Biochemist: The target is an archaeal protein of the DUF424 family, and the binder is a nanobody.

Target: MEGKILVKVHESNRRVIAICDPELLGKKFVDGQFQLDMNPLFYGGEEMSAEELGKLIKSLERAYPSYNIVGKKSIDLCLKNDLISKEGIGKISGIPHAMVF

Starting nanobody: QVQLVESGGGLVQPGGSLRLSCAASGFIYDFIRMGWYRQAPGKQRELVARFFRMTIIYYADSVKGRFTISGDNAKNTVYLQMNSLKPEDTAVYYCNAAKRPSRGSSGTEEYWGQGTQVTVSS

Predicted starting complex, target first:
């Protein structure tokens, strides 16, 4: 459990990869007019280690999927894998998030 | 081409509740934003509630705490639960969604439903 994140692959016209810290699943965070909704139907994927995530990102690189990433662990891992940049990270209630299109 | 179909509007007393549905003909996770606008007679259309990538939700101040947007990806449907309705909520409610074209393309493709009437009156 420690060091693992949740990853769900949604198949569509363009693959959407939902990545989140497990402790956030099912929670809602309110920040002014904005709310971060950690919907289990979208984020309730399989547990993956940092190594497994790195392999997944590389394996999907040429398919150009989109990513929705929420939580400090998930964001740090995606930074480490060069999937996102610091400039692309936002925060809601202190929780970092990023989206890759 | 995506089609958006709203339902669930009607006449309700102040303090009442309604749930609007917006069924999409395509996969809702493909949208970069999806949500609800409303337009009262003689007024400009205004954003009510919106998902960004089904994760980040925005609410207009006038509806925050009373309205809840949610999604059901299995049904490709977005809902607007409207509680504690006021006469000021009377409007045509429109479903709106936008998606980005395939990789490397500019712009966004925006879609609108035909609207559903909500009337809050004694």

Where is the site?

Structural biologist: It centres on a target strand that pairs with the nanobody's CDR2 loop. Binder Thr55, Ile57 and Tyr59 form backbone hydrogen bonds with target Asp37, Gln35 and Gln33, respectively. Alongside lie the target's nonpolar Ile92, Met99 and Phe101, while CDR1 reaches its Ser12 loop. Numbering is sequential along each chain. All structures and binding effects here are computed with a model, not measured.

Biochemist: What do Phe27Val, Tyr58Trp, Tyr59Ile and Arg103Ser do in the first round?

Structural biologist: Predicted binding is reduced, so the starting design stays. Phe27 lies against target His10 and Ser12, whereas the smaller valine only grazes Ser12. Trp58 loses tyrosine's hydrogen bond to target Gln33, and Ser103 gives up target Tyr64. Ile59 keeps the backbone bonds. No single substitution can be blamed.

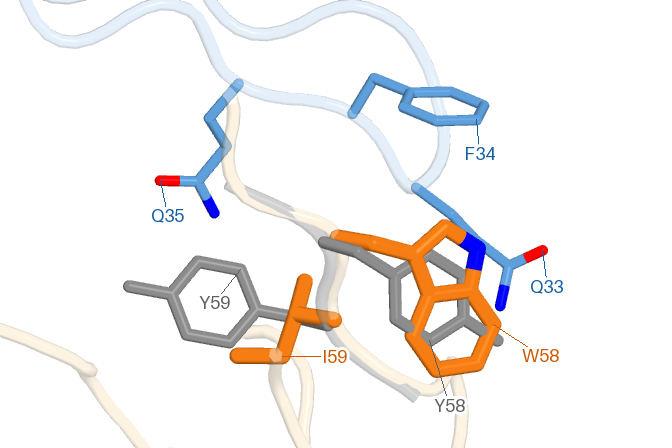
Tyr58Trp and Tyr59Ile, with old side chains gray, new ones orange, and target Gln33, Phe34 and Gln35 blue. In every panel, a dashed line is a polar contact in that particular model; the description keeps to bonds found in a majority of the models.

Biochemist: And Thr55Ser, Tyr58Phe, Tyr59Glu and Arg103Pro?

Structural biologist: That scores far below the start, and the model cannot place the nanobody reliably. Thr55 both hydrogen-bonds to and rests against target Tyr43. Losing its methyl group might loosen that fit, but the other substitutions could matter as much.

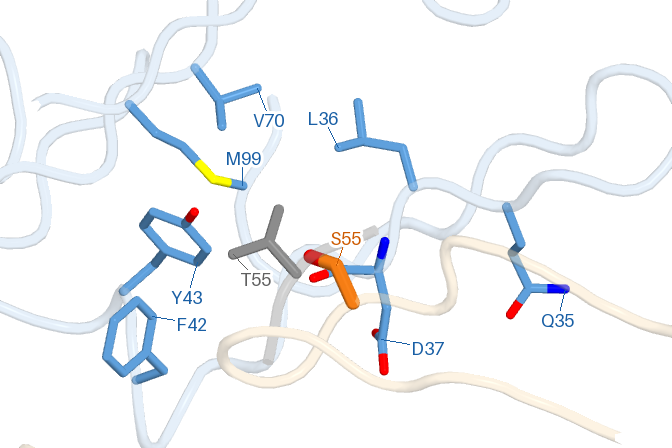
Thr55Ser, laid onto the earlier design's pose, near target Asp37, Phe42 and Tyr43.

Biochemist: What about Asp30His with Ile57Thr?

Structural biologist: A large predicted loss, again without a trustworthy structure. Asp30 normally hydrogen-bonds to target Ser12, and Ile57 lies against target Asp37. A bulkier ring at 30 or a smaller, polar side chain at 57 could disturb these contacts.

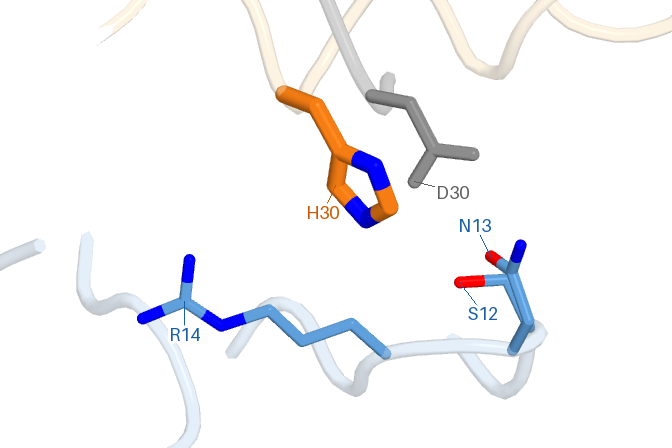
Asp30His beside target Ser12, Asn13 and Arg14.

Biochemist: How do Arg53Tyr and Tyr58Phe fare?

Structural biologist: Predicted binding is improved, making this the best design so far. Tyr53 gives up arginine's hydrogen bonds to target Ser66 and Asn68 but stays against Met99 and Phe101. Phe58 loses its bond to target Gln33 while still covering Gln33 and Phe34. An uncharged residue may suit the greasy patch by position 53, though the two effects aren't separated.

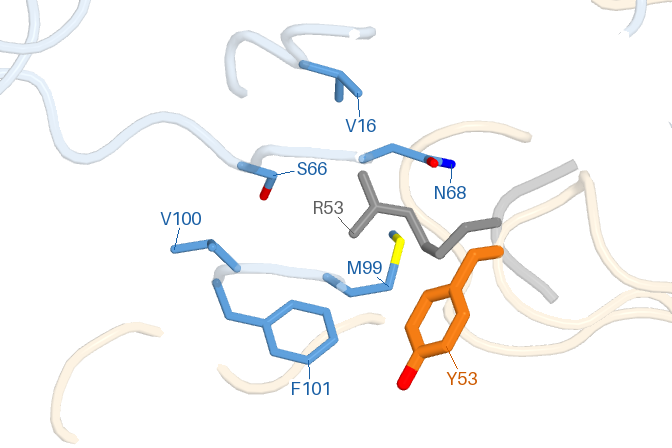
Arg53Tyr among target Ser66, Asn68, Met99 and Phe101.

Biochemist: Building on that, Tyr59His?

Structural biologist: The modelled interaction gets weaker. The backbone bonds to target Gln33 survive, but binder Tyr29 leaves target His10 and binder Thr55 leaves target Phe42. The tyrosine side chain may therefore help indirectly.

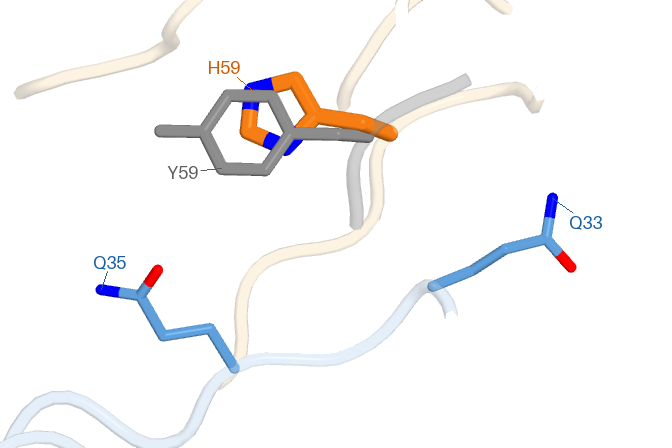
Tyr59His near target Gln33 and Gln35.

Biochemist: What of Ile32Thr, Tyr53Glu, Ile56Leu and Phe58Tyr?

Structural biologist: Together they are predicted to diminish binding. Glu53 gains a salt bridge to target Arg14, and Tyr58 regains its bond to target Gln33. However, Thr32 loses target Phe101, and Leu56 trades target His97 for Phe34. The new polar contacts apparently don't make up for the altered packing.

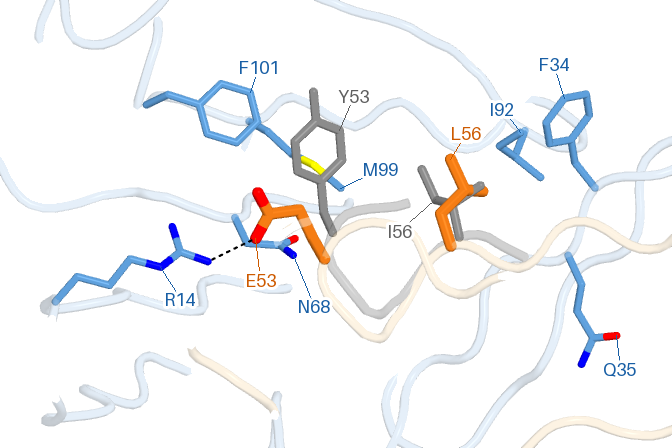
Tyr53Glu and Ile56Leu with target Arg14, Phe34, Ile92, Met99 and Phe101.

Biochemist: And Tyr53Met alone?

Structural biologist: A predicted gain, and it is carried forward. Methionine sits on target Met99 and Phe101, as tyrosine does, but other contacts appear: binder Ile56 reaches target Met99, binder Thr55 bonds to target Asn68, and the backbone of binder Pro101 bonds to target Arg14. A flexible, nonpolar chain probably fits this patch better than a rigid ring, letting its neighbours settle.

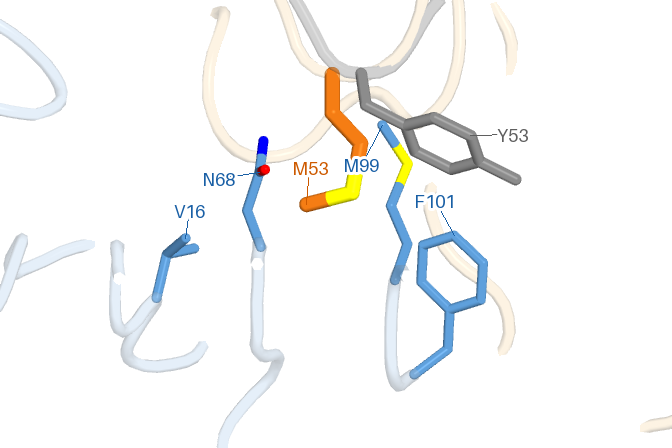
Tyr53Met beside target Val16, Asn68, Met99 and Phe101.

Biochemist: The next round combines Tyr29Arg, Asp30Glu, Ile32Leu and Arg100Ile.

Structural biologist: It scores below the best design so far. Arg29 finds the backbone of target Glu11 but loses Phe42. The longer Glu30 keeps target Ser12 while holding Asn13 only by its backbone. Ile100 exchanges a hydrogen bond to target Ser66 for contact with target Phe101, which Leu32 still meets. Those lost polar contacts may contribute.

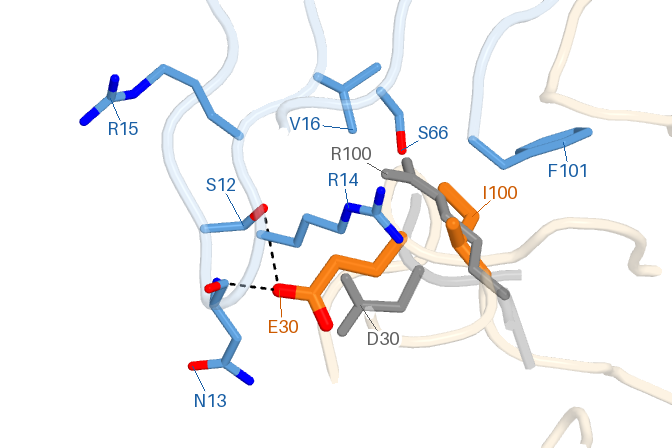
Arg100Ile and Asp30Glu near target Ser12, Asn13, Ser66 and Phe101.

Biochemist: What does Tyr59Phe do?

Structural biologist: Predicted binding is reduced. Only a hydroxyl is removed, and the backbone pairing with target Gln33 remains. Binder Pro101 loses its bond to target Arg14, but the local contacts don't explain the hydroxyl's value.

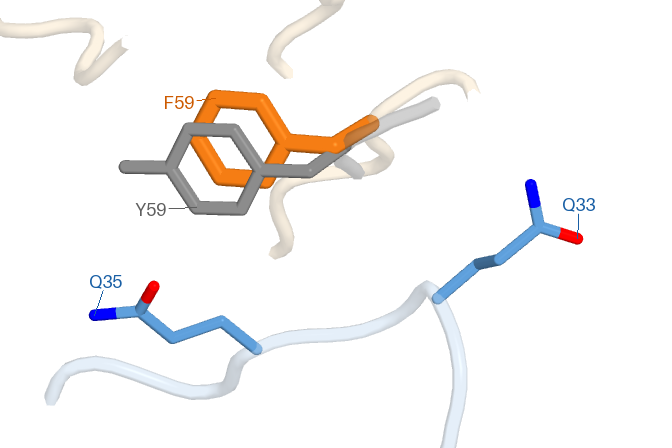
Tyr59Phe near target Gln33 and Gln35.

Biochemist: How about Asp30Asn, Ile57Leu, Phe58Trp and Pro101Ile?

Structural biologist: The modelled interaction weakens. Asn30 keeps target Ser12 but leaves Asn13 for the backbone of Arg14. Ile101 has no stable partner, and binder Arg100 loses its bond to target Ser66. Leu57 and Trp58 retain their predecessors' contacts, so the cost may lie in CDR1 and CDR3.

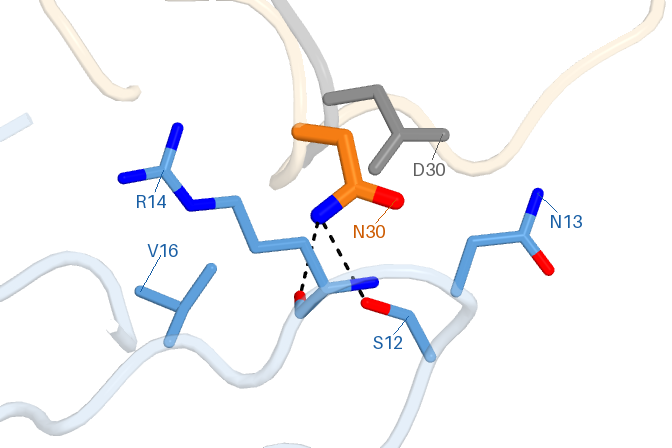
Asp30Asn beside target Ser12, Asn13 and Arg14.

Biochemist: And Phe58Gly with Arg103Ile?

Structural biologist: Predicted binding is sharply reduced, with no dependable placement of the nanobody. Glycine removes the ring covering target Gln33 and Phe34 and could make the paired strand floppier. Arg103, which meets target Tyr64, also goes, so the cause is uncertain.

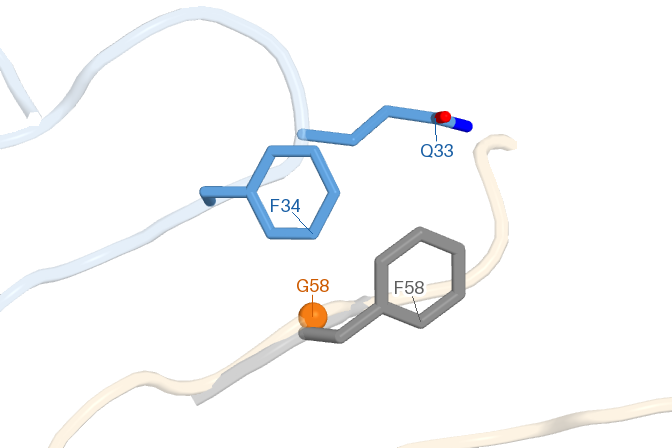
Phe58Gly beside target Gln33 and Phe34.

Biochemist: What comes of Tyr29Thr, Ala98Val, Arg100Lys and Ser102Tyr?

Structural biologist: They are predicted to boost binding, and all four enter the best design so far. Thr29 only brushes the target, where tyrosine leans on its His10 and Phe42. Lys100 keeps the bond to target Ser66, while Val98 and Tyr102 make no lasting contact. Binder Pro101 loses its bond to target Arg14, but binder Met54, Thr55 and Ile57 gain packing against target Phe42, Met99 and Asp37, respectively. Perhaps CDR2 seats better, though no one substitution can take the credit.

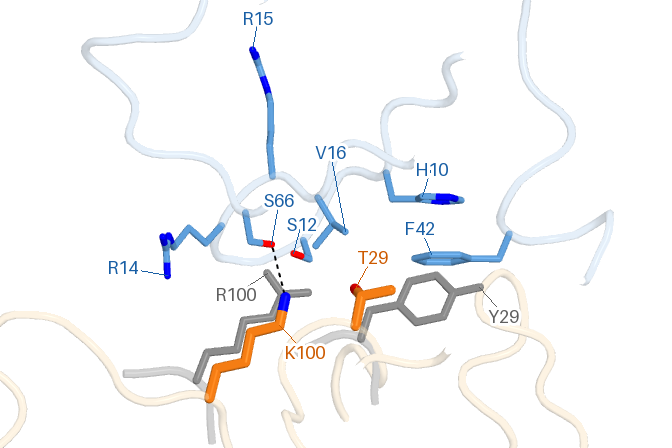
Arg100Lys and Tyr29Thr with target His10, Ser12, Phe42 and Ser66.

Biochemist: From there, Phe27Leu, Ile32Val, Ile57Val and Pro101Thr?

Structural biologist: The modelled interaction gets much weaker. Leu27 and Val32 keep their partners, but the shorter Val57 no longer reaches target Asp37, and Thr101 loses proline's contact with target Phe101. Binder Lys100 also releases target Ser66. These losses may add up, even though binder Arg103 picks up target Phe101.

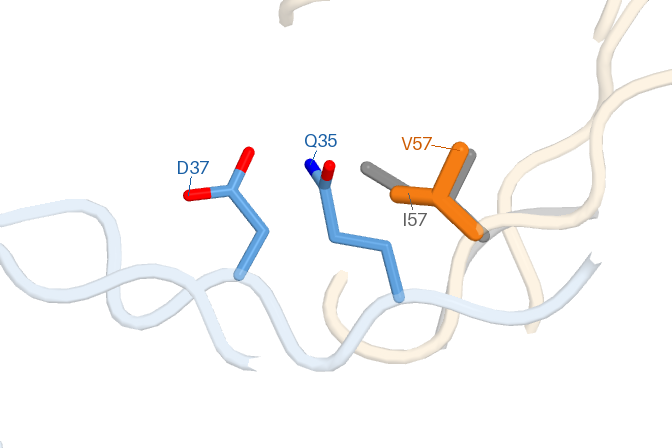
Ile57Val near target Gln35 and Asp37.

Biochemist: What about Ile28Leu with Phe58Tyr?

Structural biologist: A predicted loss. Tyr58 restores the hydrogen bond to target Gln33, and position 28 has no firm target contact either way. Elsewhere, binder Thr55, Ile57 and Asn73 lose target Met99, Asp37 and His10, respectively. An added hydrogen bond has to be weighed against the whole interface.

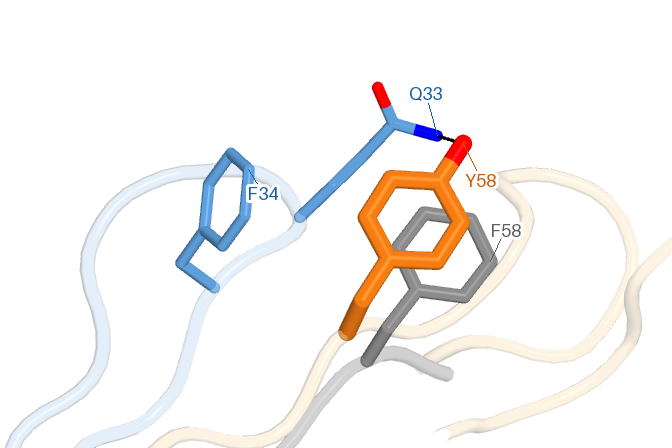
Phe58Tyr beside target Gln33 and Phe34.

Biochemist: And Phe27Met, Phe52Glu, Met53Ser and Phe58Trp?

Structural biologist: That set scores below the best design so far. Ser53 keeps the backbone bond to target Asn68 and still meets Met99, but no longer reaches Phe101. Glu52 loses phenylalanine's light touch on target Met99, while Met27 and Trp58 keep their partners. Poorer coverage of the nonpolar patch is a plausible cause.

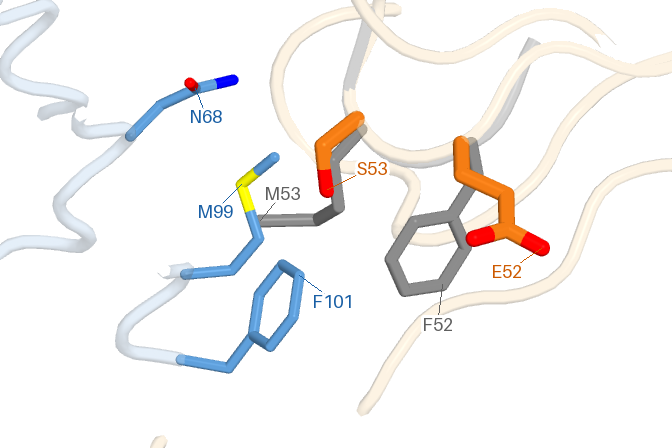
Met53Ser and Phe52Glu near target Asn68, Met99 and Phe101.

Biochemist: How do Ile28Leu and Glu109Tyr do?

Structural biologist: They are predicted to diminish binding. Neither position engages the target steadily, before or after. Binder Lys100 gains target Phe101, yet binder Thr55, Ile57 and Asn73 lose the same contacts as in the earlier Ile28Leu round.

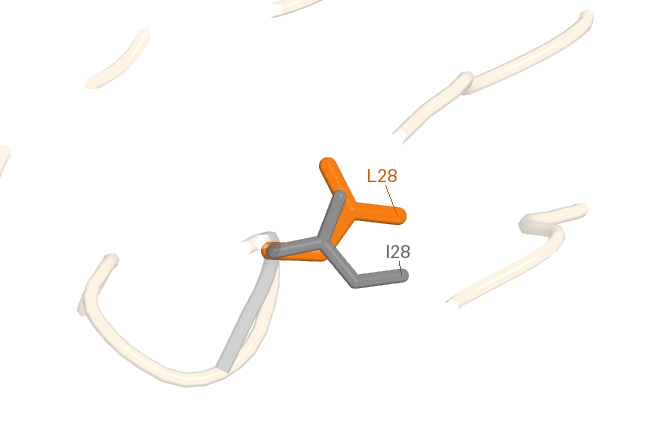
Ile28Leu, with no target residue close enough to draw.

Biochemist: What does Phe27Leu do by itself?

Structural biologist: Predicted binding is reduced. Leucine still rests on target Ser12, but binder Asp30 loses its packing against target Asn13, and binder Thr55 and Asn73 lose target Met99 and His10. The aromatic ring may help hold CDR1 in shape.

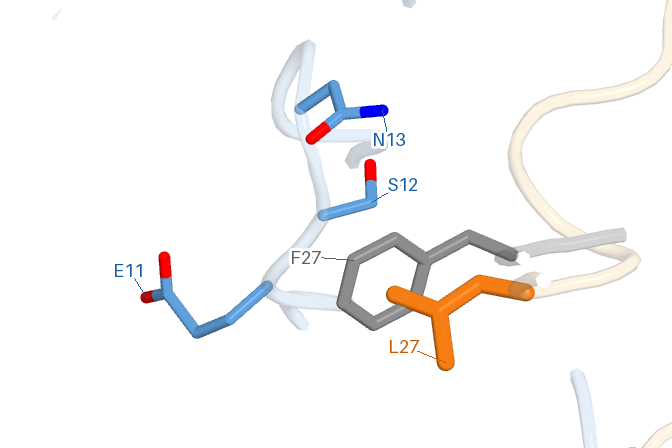
Phe27Leu beside target Glu11, Ser12 and Asn13.

Biochemist: And Ile28Leu by itself?

Structural biologist: It scores below the best design so far. Without any steady contact of its own, it again costs binder Thr55, Ile57 and Asn73 their contacts with target Met99, Asp37 and His10. Isoleucine's branching may support the loop's conformation. This substitution could account for both earlier losses that include it, so neither Tyr58 nor Tyr109 is shown to be harmful.

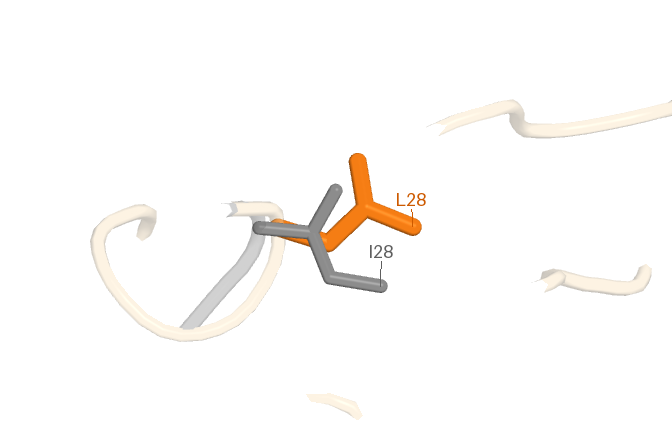
Ile28Leu, with no target residue within drawing distance.

Biochemist: What happens with Tyr59Asn?

Structural biologist: A large predicted loss. The backbone bonds to target Gln33 persist, but contacts shift elsewhere: binder Phe52 gains target Phe101, Thr55 moves from target Met99 to Leu36, and binder Asn73 and Lys100 lose their bonds to target His10 and Ser66. Histidine, phenylalanine and asparagine all fall short here, suggesting that both ring and hydroxyl help position the binder.

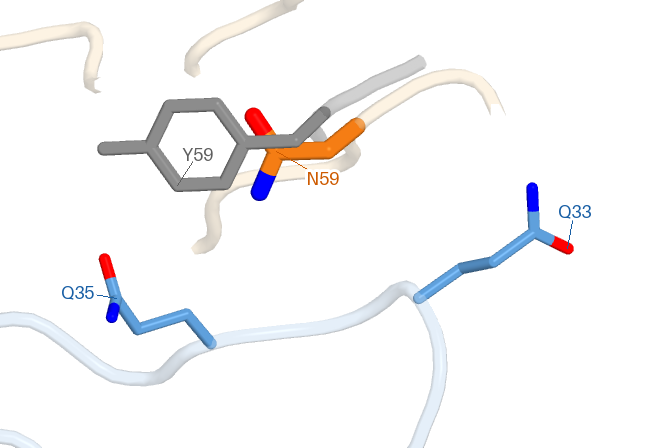
Tyr59Asn near target Gln33 and Gln35.

Biochemist: Which design is best overall?

Structural biologist: The one carrying Tyr29Thr, Arg53Met, Tyr58Phe, Ala98Val, Arg100Lys and Ser102Tyr. Its predicted binding is greatly improved over the start, and its interface is modelled with confidence.

Final nanobody: QVQLVESGGGLVQPGGSLRLSCAASGFITDFIRMGWYRQAPGKQRELVARFFMMTIIFYADSVKGRFTISGDNAKNTVYLQMNSLKPEDTAVYYCNAVKKPYRGSSGTEEYWGQGTQVTVSS

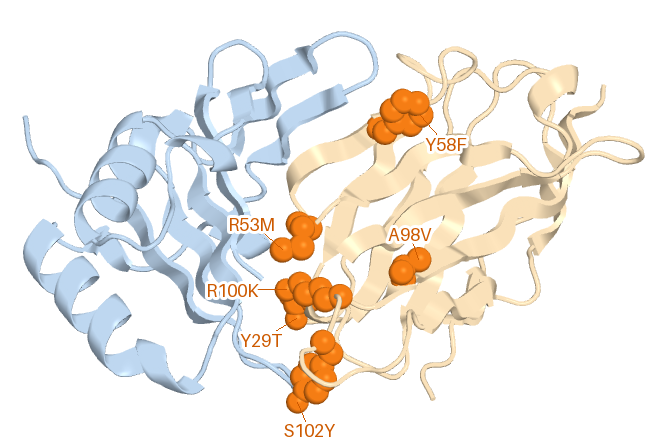
The final complex, with the target pale blue, the binder pale orange and side chains that differ from the start as orange spheres.

Biochemist: So what does this target want from a binder?

Structural biologist: The predictions favor a CDR2 strand paired with target Gln33, Gln35 and Asp37, with nonpolar side chains covering the adjacent patch. The clearest gain comes from flexible methionine at binder position 53, against target Met99 and Phe101. Around it, Thr55 offers hydrogen bonds to target Tyr43 and Asn68, Ile56 covers target Ile92, Ile57 reaches target Asp37, and Phe58 lays a ring against target Phe34. Position 59 favors tyrosine, although its hydrogen bonds to the target come from the backbone.

At the edges, the favored design uses polar residues: Asp30 for target Ser12 and Asn13, and Lys100 for target Ser66. That evidence comes only from combined substitutions, as does the case against glycine at 58 or smaller residues at 57. Single substitutions argue directly against replacing binder Tyr59, or putting leucine in place of Phe27 or Ile28. Even conservative changes there are predicted to diminish binding, probably by unsettling contacts elsewhere.